Side-chain swaps in a minibinder against a Streptomyces DUF2771 protein

The target is the DUF2771 domain-containing protein of Streptomyces sp. AJS327, possibly just one domain of it.

Target sequence: MRTATAVGAVSLGLLALSACDKPTPVSTVTVGSDSASVEAACYDDGGTVLTLSKSKESQQELRDCLEKDGGKLTASTTDKVRVGVEPGTADSGWLLFVDGAPLEAPTKKSYRSFDAKELLERTDPTSGQSLPKKEATISVVQADGTKIEGVWNVTLKNDDA

Starting binder, the first lead: PDAEEVLRPHERELRRMQRAFERAPRGVPSDEDERVLEEVLRDTRAAAANPDDEDDRQINALLYVLMMHFLLGDYGATVITIRRLIRKYREAN

The predicted pose of the binder on its target:
């Protein structure tokens, strides 16, 4: 048995392990028994990805993150949509965006439950009538005030539409 | 201080802006309106929200959403959120 062969194999294995990209924290969206666990669309190792201001540049940076592909689930408007985040995301604070708009203020809870109806219906600003959407993209946005620290996306398809 | 206490000095200006924007549906905030919104948002951020009271939680949520819509340049949603904020503030008092 040749010693040089064993050394070469070990060296290659160590290089392969060190070349892997570090995964991002995961956010999990659950509807009934179905889940989507996703890595961030935008994340910078816990630091600030962008600082939102009135500038068109910062607005576009956030939109770019919110428009990236993510997980996919199906929900009926009578469902609960459950969102779970990792401890670091909870400690910093996060909020839900729906179709690129903020839903509520940030929370430091590791878990929130939402009514799917709130996510899958829109209100007509003229008539006040609620109308169904065929789908909605929800985003976990880790934020400290205007500093955006991460974005995770899941698209909900409306089973009732 | 709680969110109501921080908001109280700004209520009159927020109501003025709501009425002005409702009369001009494509309204763009004046420089003065932007300055008032920036003062409101700065003051509420500095006060640190207290989550123990339901009315304070709801007012703080509306103020944060107002900030985000304003910074994103969605002035239609900004006006709607001001309306919701004023209504909630009056119900709490």
């Amino acid at each position: 048995m040749r010693t040089a062969t064993a050394v070469g194999a070990v060296s290659l294995g160590l290089l392969a392990l060190s070349a892997c990209d570090k995964p991002t924290p995961v956010s999990t969206v659950t509807v009934g028994s179905d889940s989507a666990s996703v890595e961030a669309a935008c994340y910078d190792d816990g630091g600030t990805v962008l600082t939102l201001s009135k500038s068109k540049e910062s607005q576009q940076e956030l939109r770019d993150c919110l428009e990236k592909d993510g997980g996919k689930l199906t929900a009926s408007t009578t469902d609960k949509v459950r969102v779970g985040v990792e401890p670091g995301t909870a400690d910093s604070g996060w909020l839900l965006f729906v179709d690129g708009a903020p839903l509520e203020a940030p929370t430091k809870k590791s878990y929130r439950s939402f009514d799917a109806k709130e996510l899958l219906e829109r209100t007509d600003p003229t008539s006040g009538q609620s109308l169904p959407k065929k789908e909605a993209t929800i985003s976990v946005v880790q934020a400290d005030g205007t500093k955006i620290e991460g974005v995770w996306n899941v698209t909900l398809k409306n089973d009732d539409a | 201080p709680d969110a109501e206490e921080v908001l109280r000095p700004h209520e009159r200006e927020l109501r003025r802006m709501q009425r002005a924007f409702e009369r001009a549906p494509r309204g763009v905030p004046s420089d003065e309106d932007e300055r008032v919104l920036e003062e409101v948002l700065r003051d509420t951020r500095a006060a640190a929200a207290n989550p123990d009271d339901e009315d304070d939680r709801q007012i703080n949520a509306l103020l944060y959403v107002l900030m985000m819509h304003f910074l994103l340049g969605d002035y239609g949603a900004t006006v709607i959120t001001i309306r919701r904020l004023i209504r909630k503030y009056r119900e709490a008092n």

Every structure and binding outcome here comes from computation rather than experiment.

Binder residue E22, in helix 1, has no lasting contact with the target. What does the swap E22R do?

Prediction: The modelled interaction gets much weaker, and the mutant cannot be placed reliably. Contacts do not explain this, though the charge reversal might disturb the binder itself.

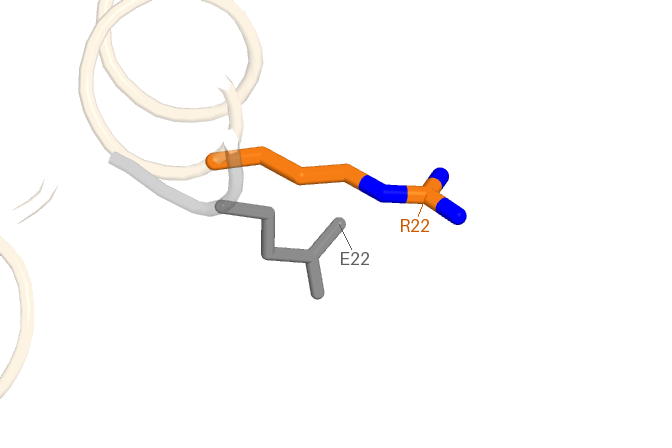
E22R on the earlier pose, with no target residue near enough to draw; close-ups show old side chains gray, new ones orange and target residues blue. Dashes in these pictures mark polar contacts in a single prediction; the description keeps to bonds found in a majority of the models.

In helix 3, binder Y64 rests on target A105, P106 and G145 and hydrogen-bonds to the G145 backbone. How does Y64R fare?

Prediction: Expected affinity falls sharply, with no dependable binding geometry. A flexible, charged arginine probably cannot replace a flat ring on this largely nonpolar patch.

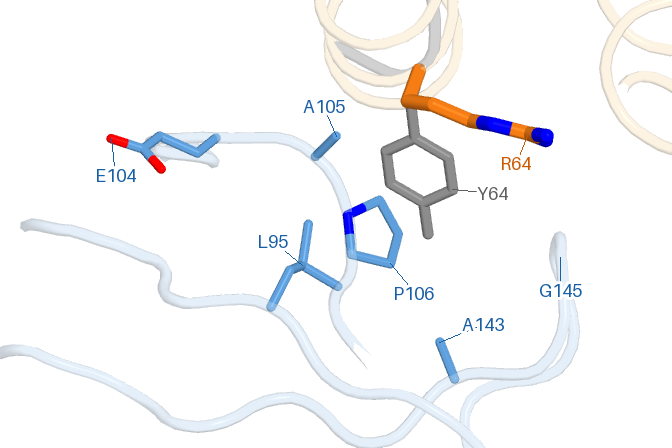
Y64R with target L95, E104, A105, P106, A143 and G145.

Nearby, binder V65 touches target E104, while binder L71 lies against target L52 and S53 and makes a backbone hydrogen bond to target Q59. What follows from Y64D/V65I/L71K?

Prediction: The modelled interaction weakens greatly and its arrangement becomes uncertain. Placing charges at two packing positions is a plausible cause, but no swap is isolated.

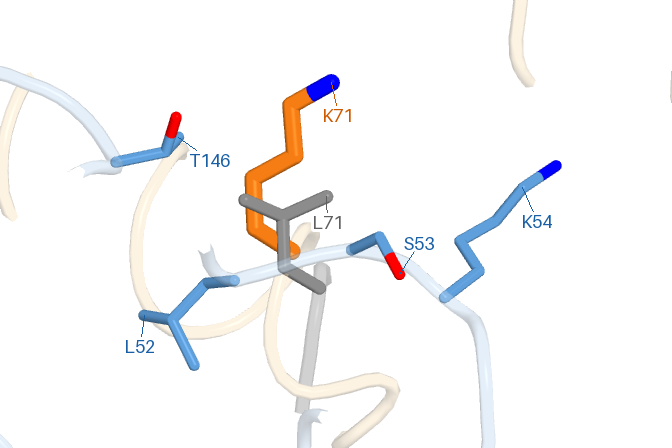
L71K with target L52, S53, K54 and T146.

Binder F70 leans on target K54, and binder L72 on target L52. What if both change along with Y64, in Y64H/F70M/L72Q?

Prediction: This mutant is expected to reduce affinity greatly and has no trustworthy pose. The smaller ring at 64 and the polar amide at 72 may both cost hydrophobic contact.

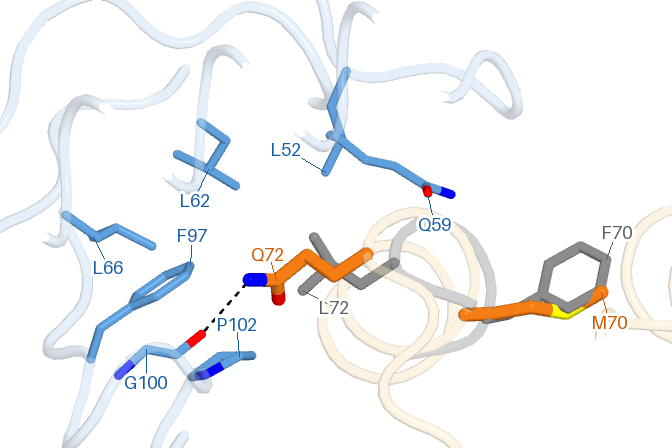
L72Q and F70M with target L52, Q59, L62, L66, F97, G100 and P102.

In helix 2, binder E38 forms a salt bridge with target K54, and binder R45 grazes target G145. With F70 also against that lysine, what does E38K/R45Q/F70N do?

Prediction: Modelled binding is far weaker, with no clear placement. Target K54 would lose an acidic partner and an aromatic neighbor while facing a new positive charge, which may account for it.

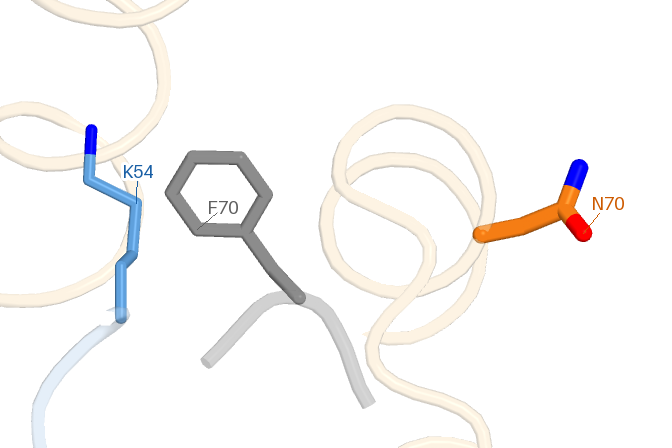
F70N on the earlier pose, with target K54.

Binder H69 sits against target P102, loop residue G73 skims target Q59, and N60 makes no regular contact. How does N60Y/H69Y/G73N compare with the current lead?

Prediction: Expected affinity is essentially unchanged, so the lead stays. Y69 packs against target P102 and hydrogen-bonds to its backbone, N73 bonds to target K54 and Q59, and Y60 finds no partner. Binder Y75 and the F70 backbone also bond to K54. However, binder E34 loses its salt bridge to K54 and binder M67 leaves target T146, so gains and losses may cancel.

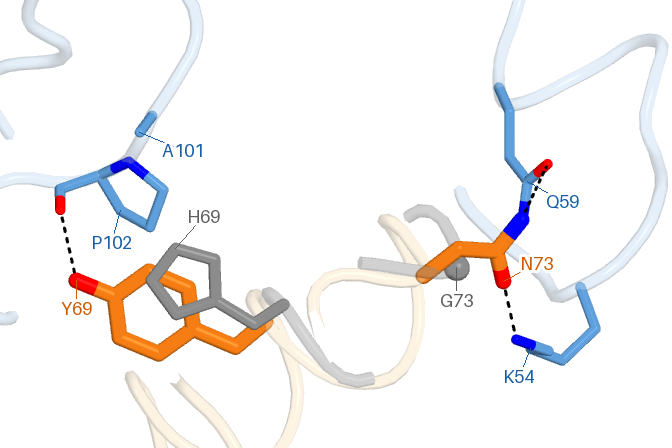
H69Y and G73N with target K54, Q59, A101 and P102.

In the current lead, binder E34 pairs with target K54, H69 meets target P102, and L71 covers target L52 and S53. What about E34L/H69F/L71P?

Prediction: The modelled interaction gets much weaker, and no convincing complex emerges. Leucine cannot form the salt bridge, and proline may distort the end of helix 3.

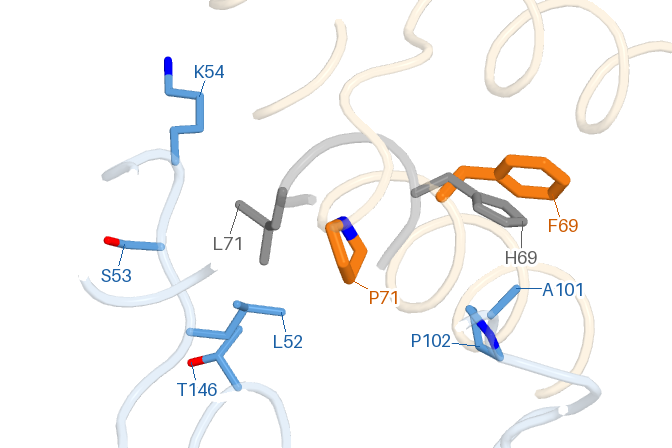
L71P and H69F on the earlier pose, with target L52, S53, K54, A101, P102 and T146.

Binder Q58 has no persistent target contact, R45 brushes target G145, and H69 rests on target P102. What is the effect of R45K/Q58E/H69S?

Prediction: The combination is expected to reduce affinity. K45 and E58 make no lasting contact, and S69 only grazes P102, although binder L72 gains target L62. This mutant alone cannot show which swap is responsible.

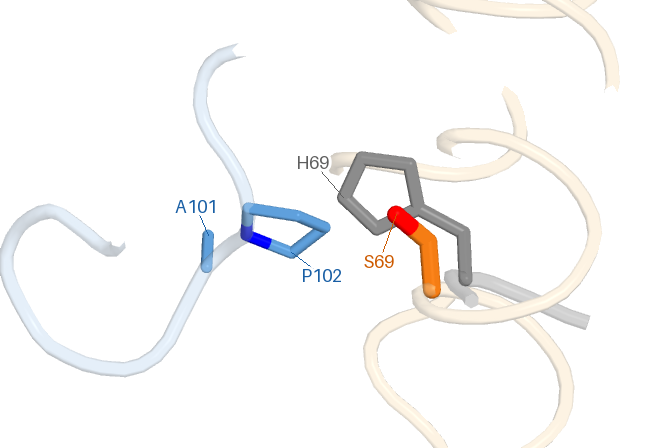
H69S with target A101 and P102.

What happens when H69M alone replaces the binder's ring beside target P102?

Prediction: The modelled interaction gets weaker. Methionine still packs against P102, so merely keeping that contact seems insufficient, and the contacts leave the loss unexplained.

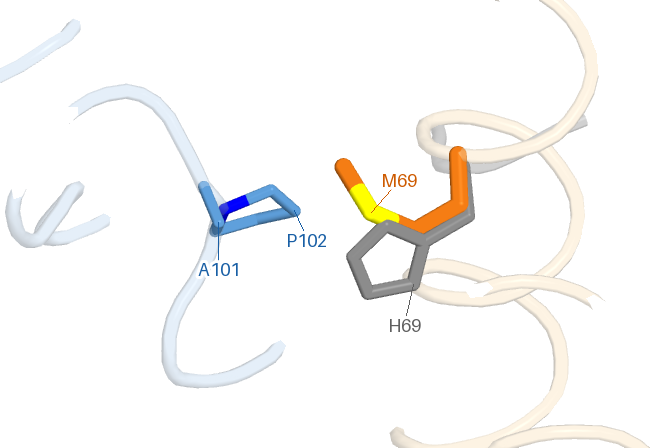
H69M with target A101 and P102.

Binder R45 only just reaches target G145. How does the charge-preserving swap R45K fare by itself?

Prediction: Expected affinity drops steeply, and the binder's position becomes uncertain. So faint a contact hardly explains this. The same swap cost less alongside Q58E/H69S, hinting that one of those compensated.

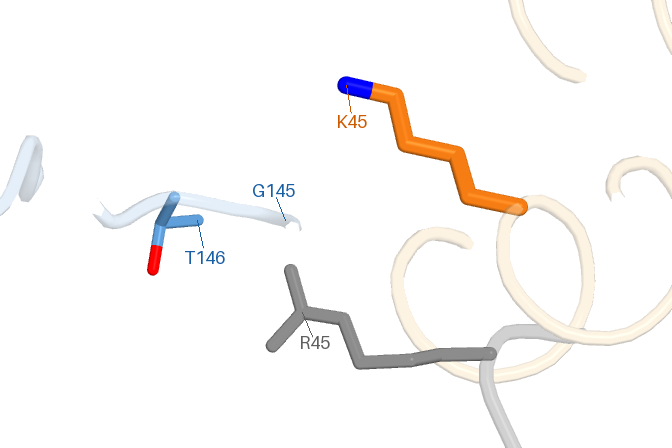
R45K on the earlier pose, with target G145 and T146.

Binder L72 makes a leucine-to-leucine contact with target L52. What does L72W do there?

Prediction: Modelled binding becomes far weaker, without a reliable pose. Tryptophan is hydrophobic too, but its broad, rigid ring may not fit where leucine does.

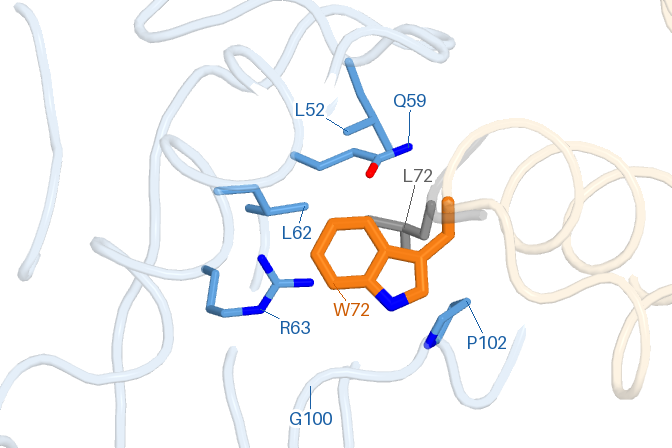
L72W with target L52, Q59, L62, R63, G100 and P102.

Binder E34 pairs with target K54, R45 skims target G145, and L71 lies on target L52 and S53. What comes of E34Q/R45Y/L71S?

Prediction: A large reduction in affinity is expected, and the complex is poorly defined. The lost charge pair, the shortened side chain at 71 and the loss of R45 could each contribute.

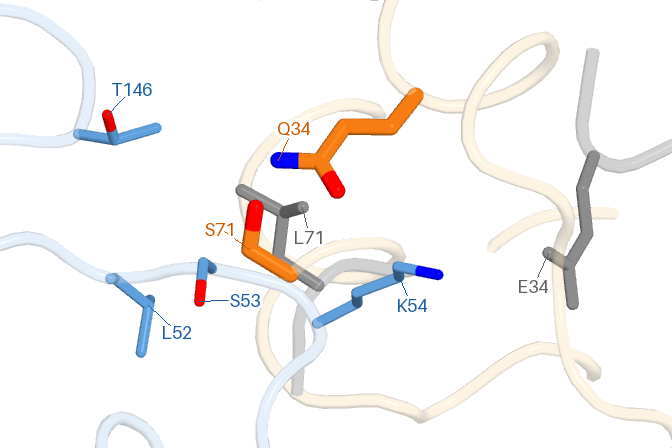
L71S and E34Q with target L52, S53, K54 and T146.

Binder H69 rests on target P102. What does H69S do without accompanying swaps?

Prediction: The modelled interaction gets much stronger, and this mutant becomes the current lead. Serine scarcely reaches P102, and the gains lie elsewhere. The binder's G27 backbone hydrogen-bonds to target Q59, and binder R26 packs against target R63 despite their like charges. A small residue may let the binder settle differently, bringing that loop in. The loss with R45K/Q58E/H69S therefore probably came from the other swaps.

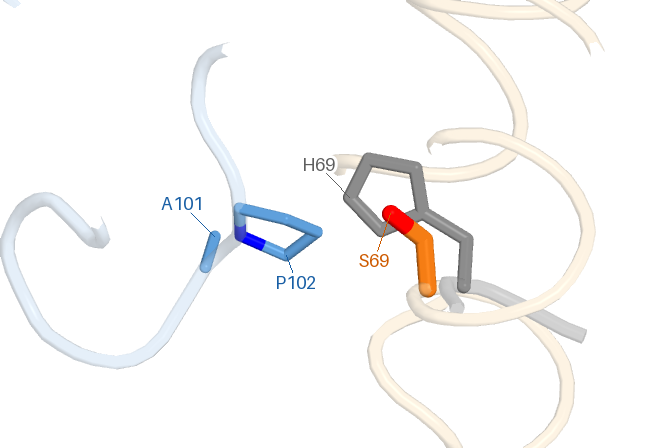
H69S with target A101 and P102.

In the current lead, now carrying S69, loop residues D2 and A49 and helix 3 residue N60 make no steady target contact. How does D2E/A49P/N60A fare?

Prediction: It is expected to reduce affinity substantially. The new residues also stay clear of the target. Binder L72 gains target F97, but the R26 and G27 contacts disappear, suggesting an indirect change in the binder's shape or seating.

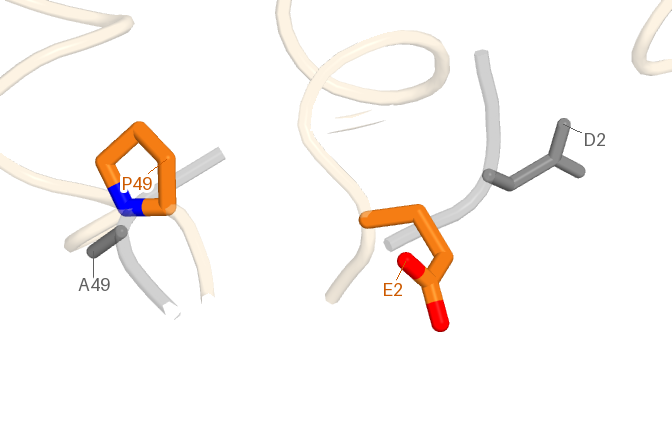
D2E and A49P, with the old binder laid onto the new pose and no target residue near enough to draw.

Binder P9 in helix 1 and V36 and E38 in helix 2 have no lasting target partners in the current lead. What does P9L/V36I/E38L do?

Prediction: The modelled interaction is much weaker. None of the new side chains engages the target, and binder R26 and G27 again lose target R63 and Q59. That loop's placement may depend on the helices around it.

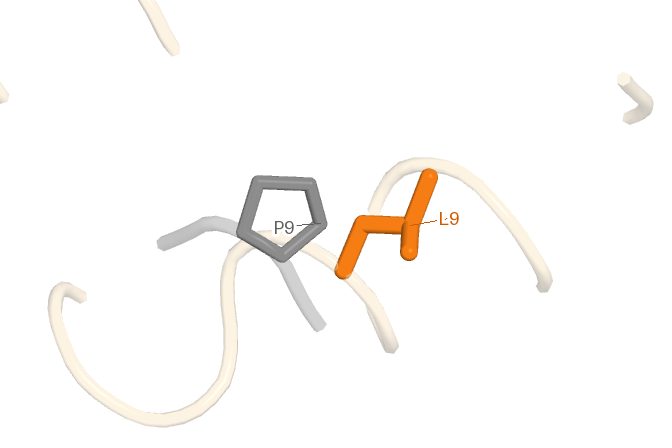
P9L, with the old binder laid onto the new pose and no target residue near enough to draw.

Binder V79, in helix 4, lightly touches target P125, while H10 and Q18 in helix 1 make no regular contact. What is the result of H10M/Q18E/V79I?

Prediction: These swaps are expected to enhance affinity greatly, and all join S69 in the current lead. I79 now packs against P125, as does binder F21, while M10 and E18 stay off the target. Isoleucine's extra carbon plausibly improves the fit against the proline ring, but the credit belongs to the set.

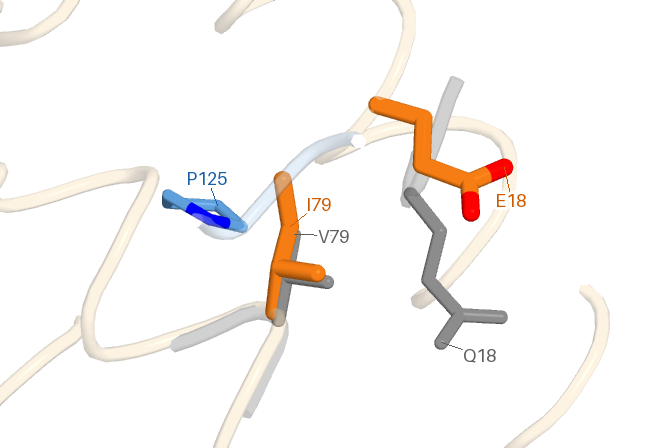
V79I and Q18E with target P125.

Binder loop residue P29 packs against target K54 and makes a backbone hydrogen bond to it. A61 grazes target A105, and L71 contacts target L52, S53, K54 and Q59. How does P29R/A61L/L71M fare?

Prediction: Modelled binding weakens sharply and no dependable pose remains, so the lead is kept. Arginine may loosen the loop and repel K54, though the other swaps could also spoil the fit.

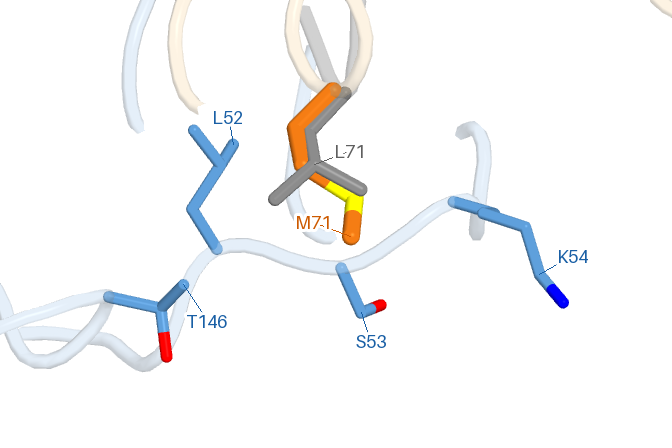
L71M with target L52, S53, K54 and T146.

The best design overall carries H10M/Q18E/H69S/V79I. Its interface is confidently modelled, and its predicted binding is far stronger than the starting binder's.

Final binder: PDAEEVLRPMERELRRMERAFERAPRGVPSDEDERVLEEVLRDTRAAAANPDDEDDRQINALLYVLMMSFLLGDYGATIITIRRLIRKYREAN

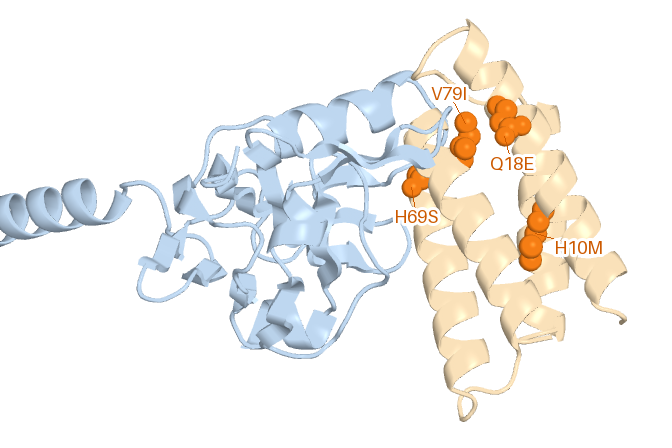
The final complex, with the target pale blue, the binder pale orange and side chains that differ from the start as orange spheres.

For this target, the predictions favor a largely nonpolar face on binder helix 3. Y64 lays an aromatic ring on target L95, A105, P106 and G145. Binder V65, M67 and M68 together cover target L52, P102, E104 and T146. Leucines at 71 and 72 meet target L52, with L72 also reaching L62 and R63, and both make backbone hydrogen bonds to target Q59. At binder position 69, small serine is preferred to histidine or methionine.

Around that face, the modelled complex has binder loop 26–29 against target K54, K56, Q59 and R63, with acidic D31 pairing with K54. Hydrophobic F21, I79 and I80 gather at target P125, whose backbone accepts a hydrogen bond from binder R83.

The predictions argue against arginine at 64, tryptophan at 72 and, on the evidence of combined swaps only, replacing L71 or putting positive charge near target K54. They also discourage treating peripheral positions as free, since E22R and R45K each greatly weaken modelled binding.